The target is a bacterial DUF4125 domain-containing protein.

Target sequence: MGKSEIIDRVVDKELKMFTSVKADQPVSCQDDADGFKVFRSAQFQAWSEGTLVSYLNDLEKAESEGLNLMTMKYARMERKIPSIHENPQVIQMIGEMVAIQAGWQKEMIQKYPSVMARGRPIDELSNTAAMTSFKKYLSCELETYSQMTLTHLFRDIMNCYSTGNNMSAMIYETMVKNLGYESLVAAEEEISCR

Starting nanobody, numbered sequentially along the chain: EVQLVESGGGLVQPGGSLRLSCAASGYTFGIDEMGWYRQAPGKGREFVAAIYILGSTDYADSVKGRFTISRDNSKNTVYLQMNSLRAEDTAVYYCAAIFPAIGFQTYWGQGTQVTVSS

All structures and changes in binding described here are computed predictions, not measurements.

The first trial changes the binder's Asp32 to Glu in CDR1 and Pro100 to Phe in CDR3. Asp32 hydrogen-bonds to target Tyr74 and forms a salt bridge with Arg120, while Pro100 rests against target Tyr137. Predicted affinity is higher, and this variant becomes the template, the design on which further edits are made. Glu32 keeps the old contacts and also hydrogen-bonds to target Tyr137, while Phe100 settles among target Phe18, Phe36 and Phe39. Longer reach and aromatic burial may both contribute.

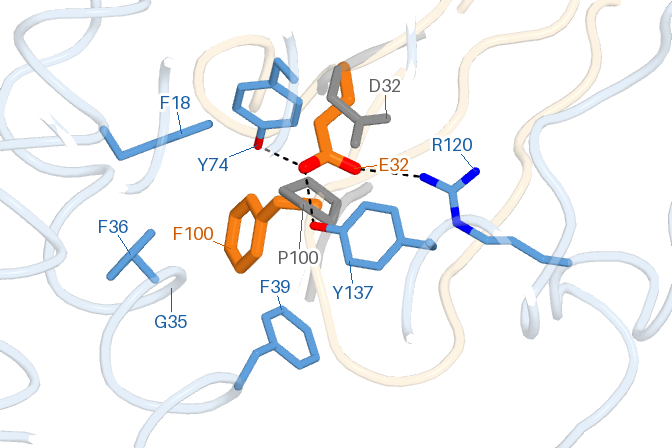
Asp32 to Glu and Pro100 to Phe near target Phe18, Phe36, Phe39, Tyr74, Arg120 and Tyr137, with old side chains gray, new ones orange and target residues blue. In every panel, a dashed line is a polar contact in that particular model; the description keeps to bonds found in a majority of the models.

Next come Tyr27 to Ala and Gly30 to Ala in CDR1. Tyr27 lies against target Asp32 and Gly35 and hydrogen-bonds to the nearby backbone; Gly30 grazes target Phe18. The pair is predicted to be neutral, so the template stays. The binder shifts, both alanines make little contact, and its framework finds hydrogen bonds to target Gln25, which may offset the losses.

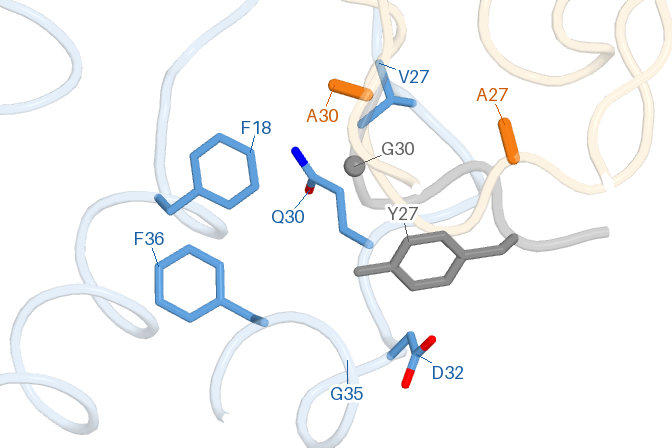
Tyr27 to Ala and Gly30 to Ala, with target Phe18, Asp32, Gly35 and Phe36.

The third trial pairs Ile31 to Phe in CDR1 with Gly55 to Asp in CDR2. The Ile31 backbone hydrogen-bonds to target Lys22, and Gly55 brushes target Glu78. Predicted affinity is about the same, and neither edit is kept. Phe31 has no lasting contact, but Asp55 forms a salt bridge with target Lys22, perhaps trading one polar link for another.

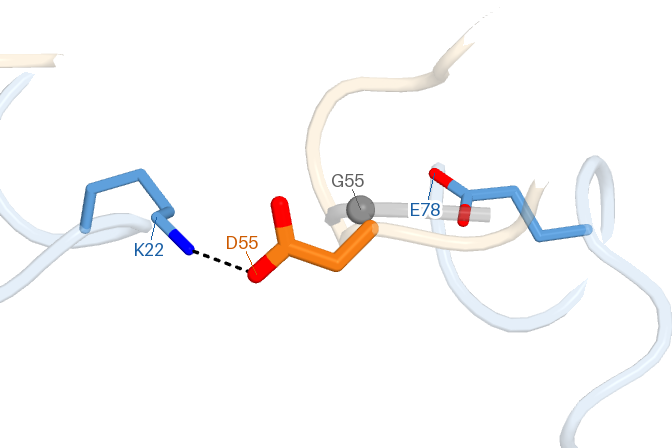
Gly55 to Asp, with target Lys22 and Glu78.

Within CDR2, Gly55 to Asn is tried with Ser56 to Phe. Gly55 only skims target Glu78, whereas Ser56 hydrogen-bonds to it through both backbone and side chain. This is expected to hurt, and the template is retained. Asn55 adds little, and Phe56 keeps the backbone bond but loses the hydroxyl's. An aromatic ring may suit this charged spot poorly, though Asn55 could also be responsible.

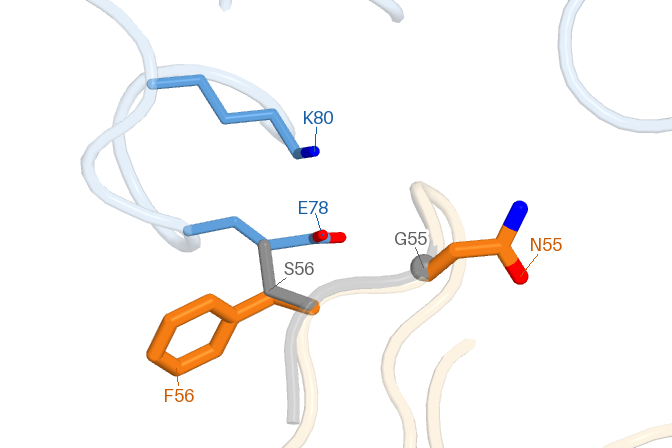
Ser56 to Phe and Gly55 to Asn, with target Glu78 and Lys80.

Ser56 to Lys follows at the same Glu78 contact, alongside Tyr107 to Glu in CDR3, where the tyrosine leans on target Arg118. Binding is predicted to be essentially unchanged, so the edits are dropped. Glu107 forms a salt bridge with Arg118. Lys56 keeps the backbone bond but comes close to target Lys136, and that repulsion may cancel any gain.

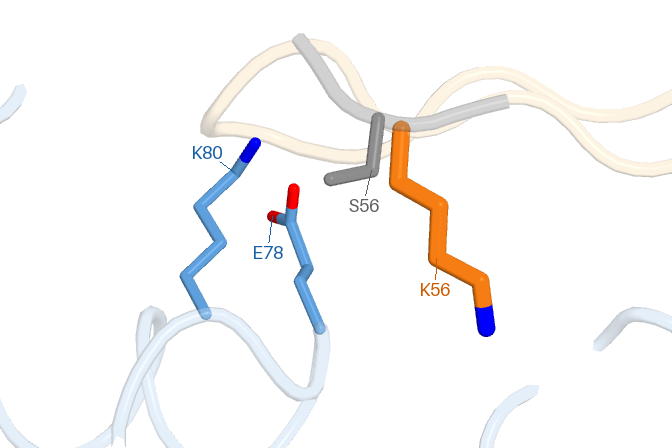
Ser56 to Lys, with target Glu78 and Lys80.

The sixth trial makes Tyr59 to Phe in CDR2 and Gly103 to Asp in CDR3. Tyr59 has marginal contact with target Thr128, and the Gly103 backbone hydrogen-bonds to target Tyr172. The result is predicted to be neutral and is not adopted. Phe59 has no stable partner, and Asp103 loses the hydrogen bond and only grazes target Phe39 and Arg120. Neither original contact appears essential.

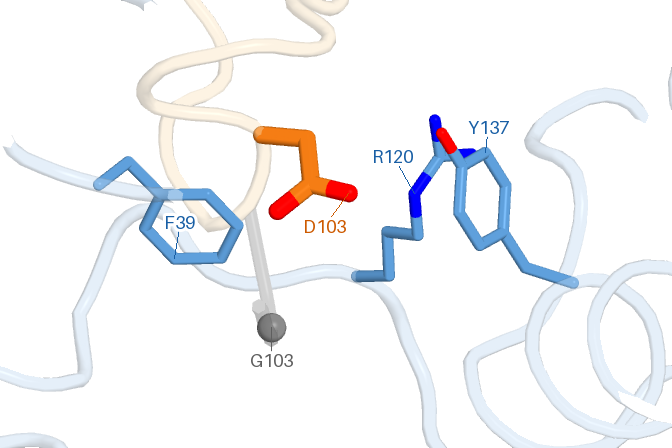
Gly103 to Asp near target Phe39, Arg120 and Tyr137, with the old binder laid onto the new pose.

Ser56 to Arg and Gly103 to Ala revisit the contacts with target Glu78 and Tyr172, respectively. The pair is expected neither to help nor to hurt, leaving the template in place. Ala103 exchanges a hydrogen bond for packing against target Tyr172 and Met175. Arg56 retains the backbone bond but approaches target Arg79, so basic neighbors may again blunt the value of a positive charge.

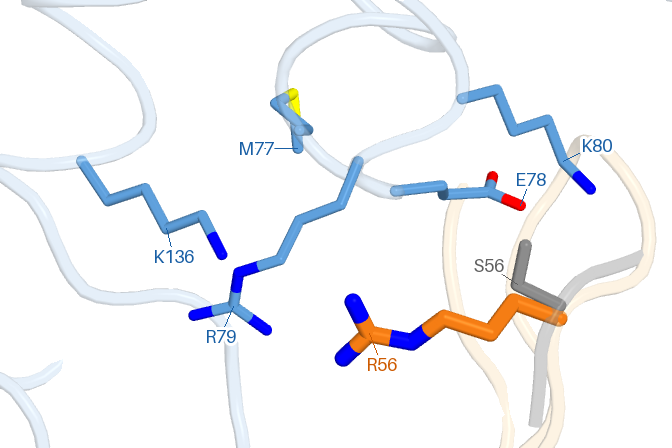
Ser56 to Arg, with target Glu78, Arg79, Lys80 and Lys136.

Glu32 to Gly and Phe104 to Ala come next. Glu32 links target Tyr74, Tyr137 and Arg120, while Phe104 in CDR3 sits against target Phe39 and Met175. The variant is expected to be a weaker binder and is set aside. Gly32 has no lasting contact and Ala104 very little. Losing the glutamate's polar network is a plausible cause, but the two truncations cannot be separated.

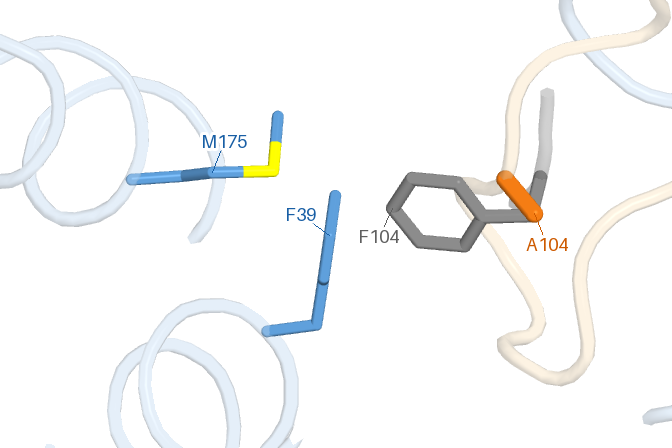
Phe104 to Ala, with target Phe39 and Met175.

The ninth trial combines Glu32 to Arg, at that same network, with Ile102 to Leu in CDR3. Ile102 lightly touches target Gln43, Tyr172 and Met175. Predicted affinity is lower, and the template stands. In a shifted pose, Leu102 meets target Gly35, Val38 and Leu179, while Arg32 lies against target Phe18 and Tyr74 without the hydrogen bonds or salt bridge. Reversing the charge that paired with target Arg120 is the likelier problem.

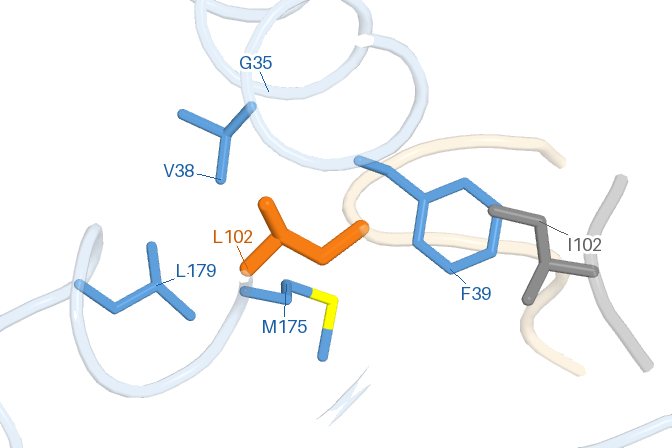
Ile102 to Leu near target Gly35, Val38 and Leu179, with the old binder laid onto the new pose.

Glu33 to Asp in CDR1 is then paired with Ile102 to Arg. Glu33 forms a salt bridge with target Arg120 and hydrogen-bonds to Thr132; Ile102 is only loosely engaged near target Met175. Together they are predicted to improve binding and enter the template. The pose shifts, and Arg102 hydrogen-bonds to the backbone of target Asp31 and rests on Gly35. Asp33 still bonds to target Thr132 but loses the salt bridge and nears Glu78, so the gain more plausibly comes from the arginine or the new pose.

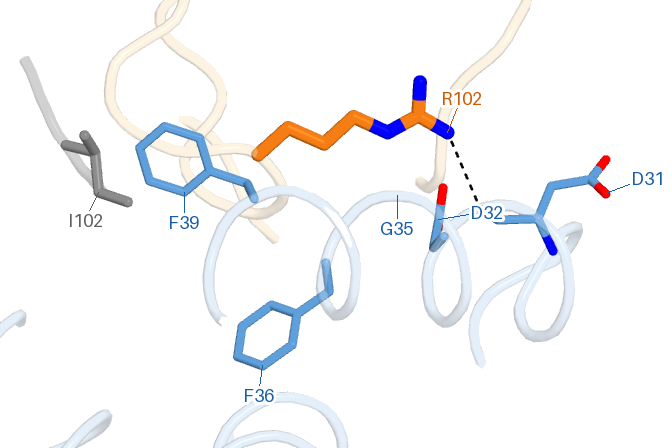
Ile102 to Arg near target Asp31 and Gly35, with the old binder laid onto the new pose.

The eleventh trial makes Gly30 to Lys, Asp33 to Glu and Phe104 to Gly. Gly30 has no stable contact, Asp33 bonds to target Thr132, and Phe104 now lies among target Pro121, Thr132, Ser133, Phe134 and Tyr137. The combination is predicted to be beneficial and becomes the template. The binder moves again: Lys30 lies along target Phe18 and Thr19, Glu33 restores the Arg120 salt bridge, and Gly104 skims target residues 118 to 120. The retained Arg102 now hydrogen-bonds to target Gln43 and Ser168. Removing the ring may let CDR3 reseat, though no single edit can be credited.

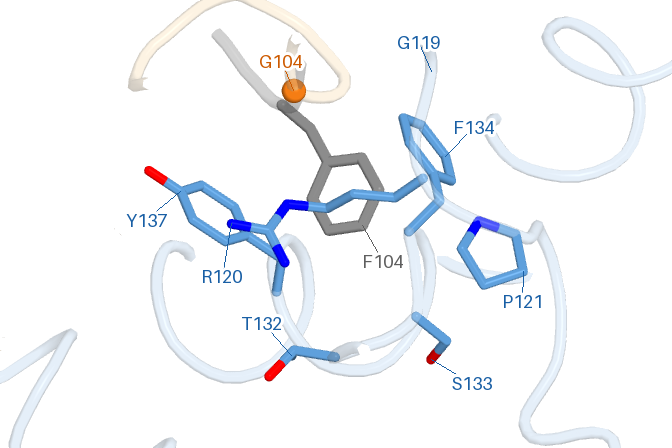
Phe104 to Gly, with target Arg120, Pro121, Thr132, Phe134 and Tyr137.

Phe29 to Glu and Glu33 to Arg both alter CDR1. Phe29 nestles against target Gly35, Phe36 and Phe39, and Glu33 holds target Arg120 and Thr132. The edits are predicted to impair binding severely and are discarded. No reliable complex emerges, so new contacts cannot be assigned. A carboxylate in an aromatic patch and an arginine facing another arginine would both be unfavorable.

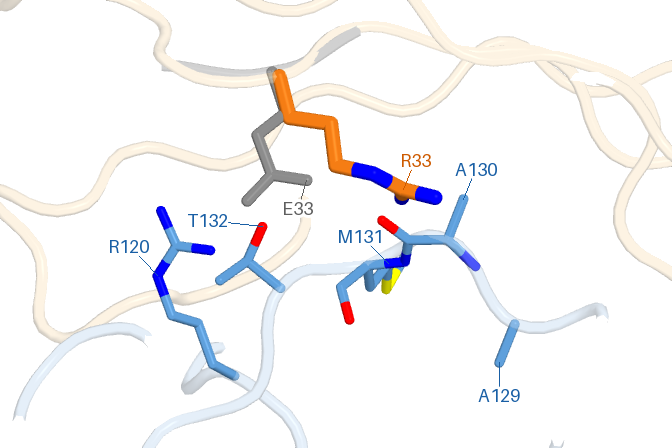
Glu33 to Arg near target Arg120 and Thr132, with the variant laid onto the earlier design's pose.

Lys30 to Phe is tested with Tyr52 to Gly in CDR2. Lys30 contacts target Phe18 and Thr19, while Tyr52 rests on target Glu78 and hydrogen-bonds to the Ala130 backbone. Predicted affinity falls, so the template is unchanged. Phe30 reaches target Phe18, Val21, Gln25 and Tyr74, but Gly52 hardly engages, and binder Arg102 loses its bonds to target Gln43 and Tyr172. These losses probably outweigh the added packing.

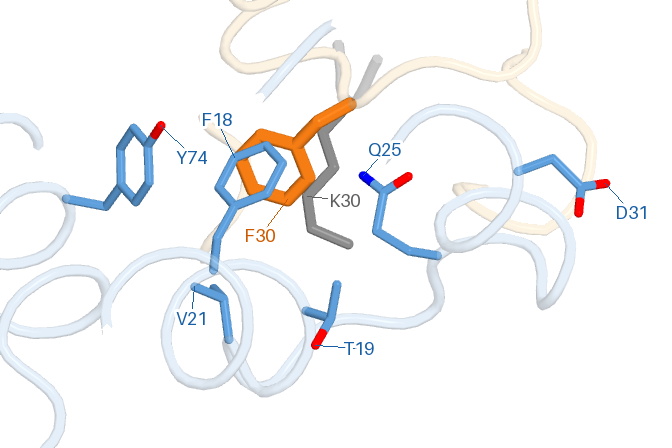
Lys30 to Phe, with target Phe18, Thr19, Val21, Gln25 and Tyr74.

The next edits are Glu32 to Asp and, in CDR3, Ile98 to Leu. Glu32 joins target Tyr74, Tyr137 and Arg120, and Ile98 lies against target Arg120 and Met131. The pair is predicted to be deleterious and is not kept. Leu98 has the same partners, whereas Asp32 no longer reaches target Tyr137. This suggests that the glutamate's length matters, although binder Arg102 also loses contact with target Ser168 and Ile171.

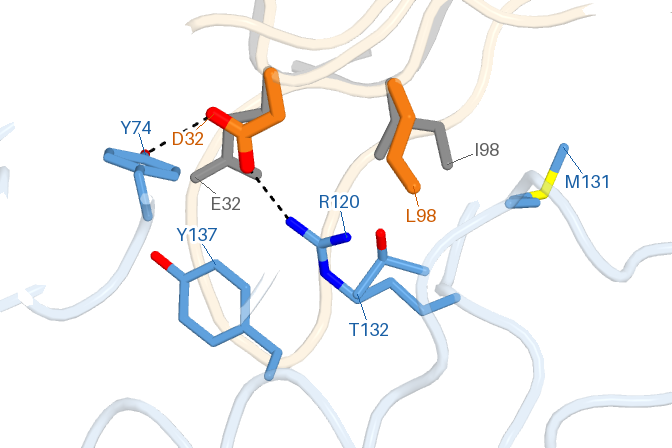
Glu32 to Asp and Ile98 to Leu, with target Tyr74, Arg120, Met131 and Tyr137.

Phe29 to Tyr, Glu32 to Asp and Leu54 to Gly are made together. Phe29 sits by target Phe36 and Phe39, Glu32 holds its polar network, and Leu54 in CDR2 fits against target Tyr74, Ala75, Glu78 and Lys80. The variant is expected to be a much weaker binder and is dropped. Its placement is too uncertain to read contacts. Since Asp32 has been compatible with a defined complex, the lost leucine or the added hydroxyl probably contributes.

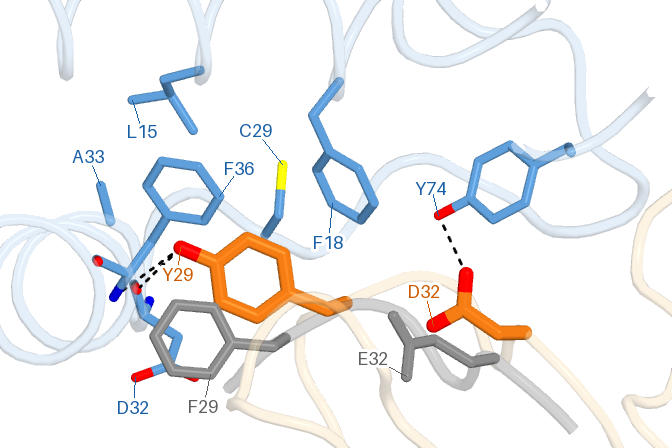
Phe29 to Tyr and Glu32 to Asp, with target Phe18, Phe36 and Tyr74.

The sixteenth trial changes Ile53 to Asp and Leu54 to Phe. Both original CDR2 residues lie against target Tyr74 and hydrogen-bond to Glu78 through their backbones. Predicted affinity is far lower, and the template remains. The binder finds no dependable placement. Asp53 would bring negative charge near target Glu78, and Phe54 may be too bulky for the leucine's niche.

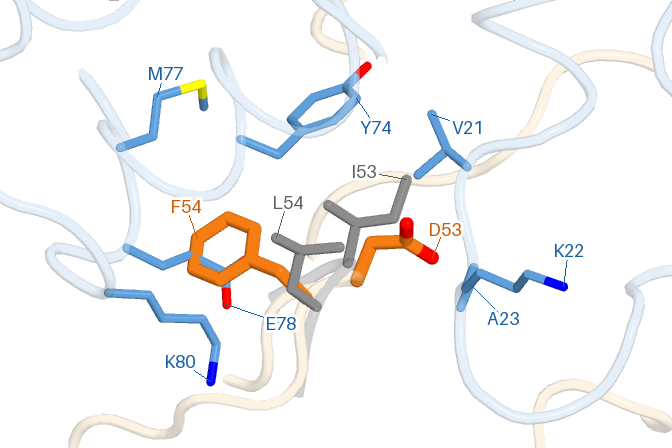
Ile53 to Asp and Leu54 to Phe near target Tyr74, Glu78 and Lys80, with the variant laid onto the earlier design's pose.

Thr28 to Asn, Lys30 to Asn and Ile53 to Arg follow. Thr28 brushes target Asp32, Lys30 contacts target Phe18 and Thr19, and Ile53 lies on target Tyr74. The set is expected to hurt and is not carried forward. Asn28 stays peripheral, and Arg53 keeps the old contacts while adding target Val21. Asn30 loses target Thr19, and binder Phe29 leaves target Gly35 and Phe36, so a loosened CDR1 may be the cause.

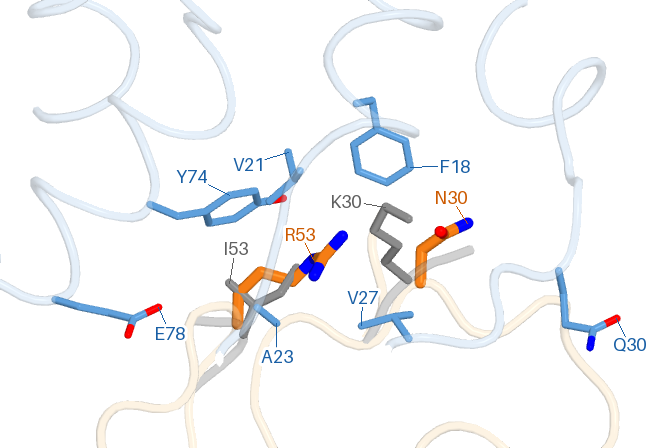
Ile53 to Arg and Lys30 to Asn, with target Phe18, Val21, Tyr74 and Glu78.

Gly55 to Ala is combined with Gly104 to Leu. The glycines make only glancing contact, with target Glu78 and target residues 118 to 120, respectively. This is predicted to impair binding greatly, and the template is kept. Ala55 adds little, Leu104 meets target Tyr137, and binder Phe29 moves from target Gly35 and Phe36 toward Leu15 and Phe18. The contacts do not explain so large a loss; this pose may depend on glycine's small size or backbone freedom.

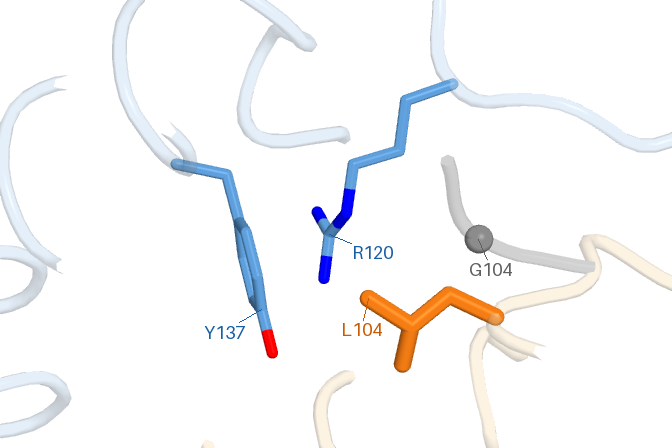
Gly104 to Leu, with target Arg120 and Tyr137.

The best design overall is the template from the eleventh trial. It carries Gly30 to Lys, Asp32 to Glu, Pro100 to Phe, Ile102 to Arg and Phe104 to Gly. Its interface is confidently modelled, and its predicted affinity is far higher than that of the starting nanobody.

Final sequence: EVQLVESGGGLVQPGGSLRLSCAASGYTFKIEEMGWYRQAPGKGREFVAAIYILGSTDYADSVKGRFTISRDNSKNTVYLQMNSLRAEDTAVYYCAAIFFARGGQTYWGQGTQVTVSS

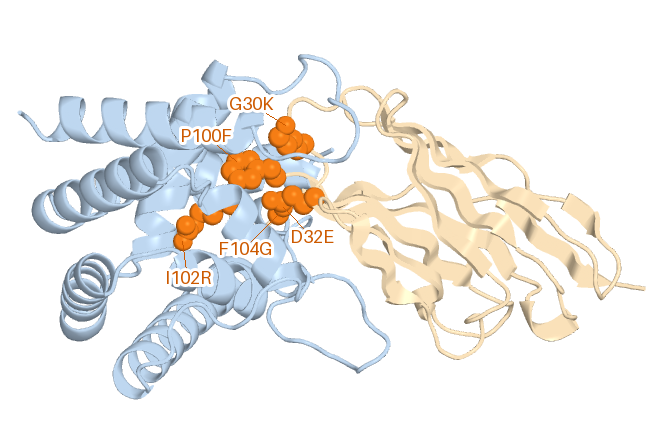
The whole final complex, with the target pale blue, the binder pale orange and side chains that differ from the start as orange spheres.

The predictions favor a binder that covers the target's aromatic patch and satisfies the polar groups beside it, though every trial combines edits and individual preferences remain inferences. Phenylalanines at binder positions 29 and 100 cover target Phe18, Phe36 and Phe39. Glutamates at 32 and 33 both pair with target Arg120, the first also reaching Tyr74 and Tyr137, the second Thr132. In CDR2, Tyr52 and the aliphatic Ile53 and Leu54 hold the surface around target Tyr74 and Glu78. The favored pose also has binder Lys30 along target Phe18 and Thr19, Arg102 hydrogen-bonding to target Gln43 and Ser168, and glycine at 104.

Binder positions 27, 31, 59, 103 and 107 appear more tolerant, at least in the earlier pose. The predictions argue against positive charge at 32 or 33, a shorter side chain at 32, acids at 29 or 53, truncating Tyr52, resizing Leu54, and restoring bulk at 104 in the final pose.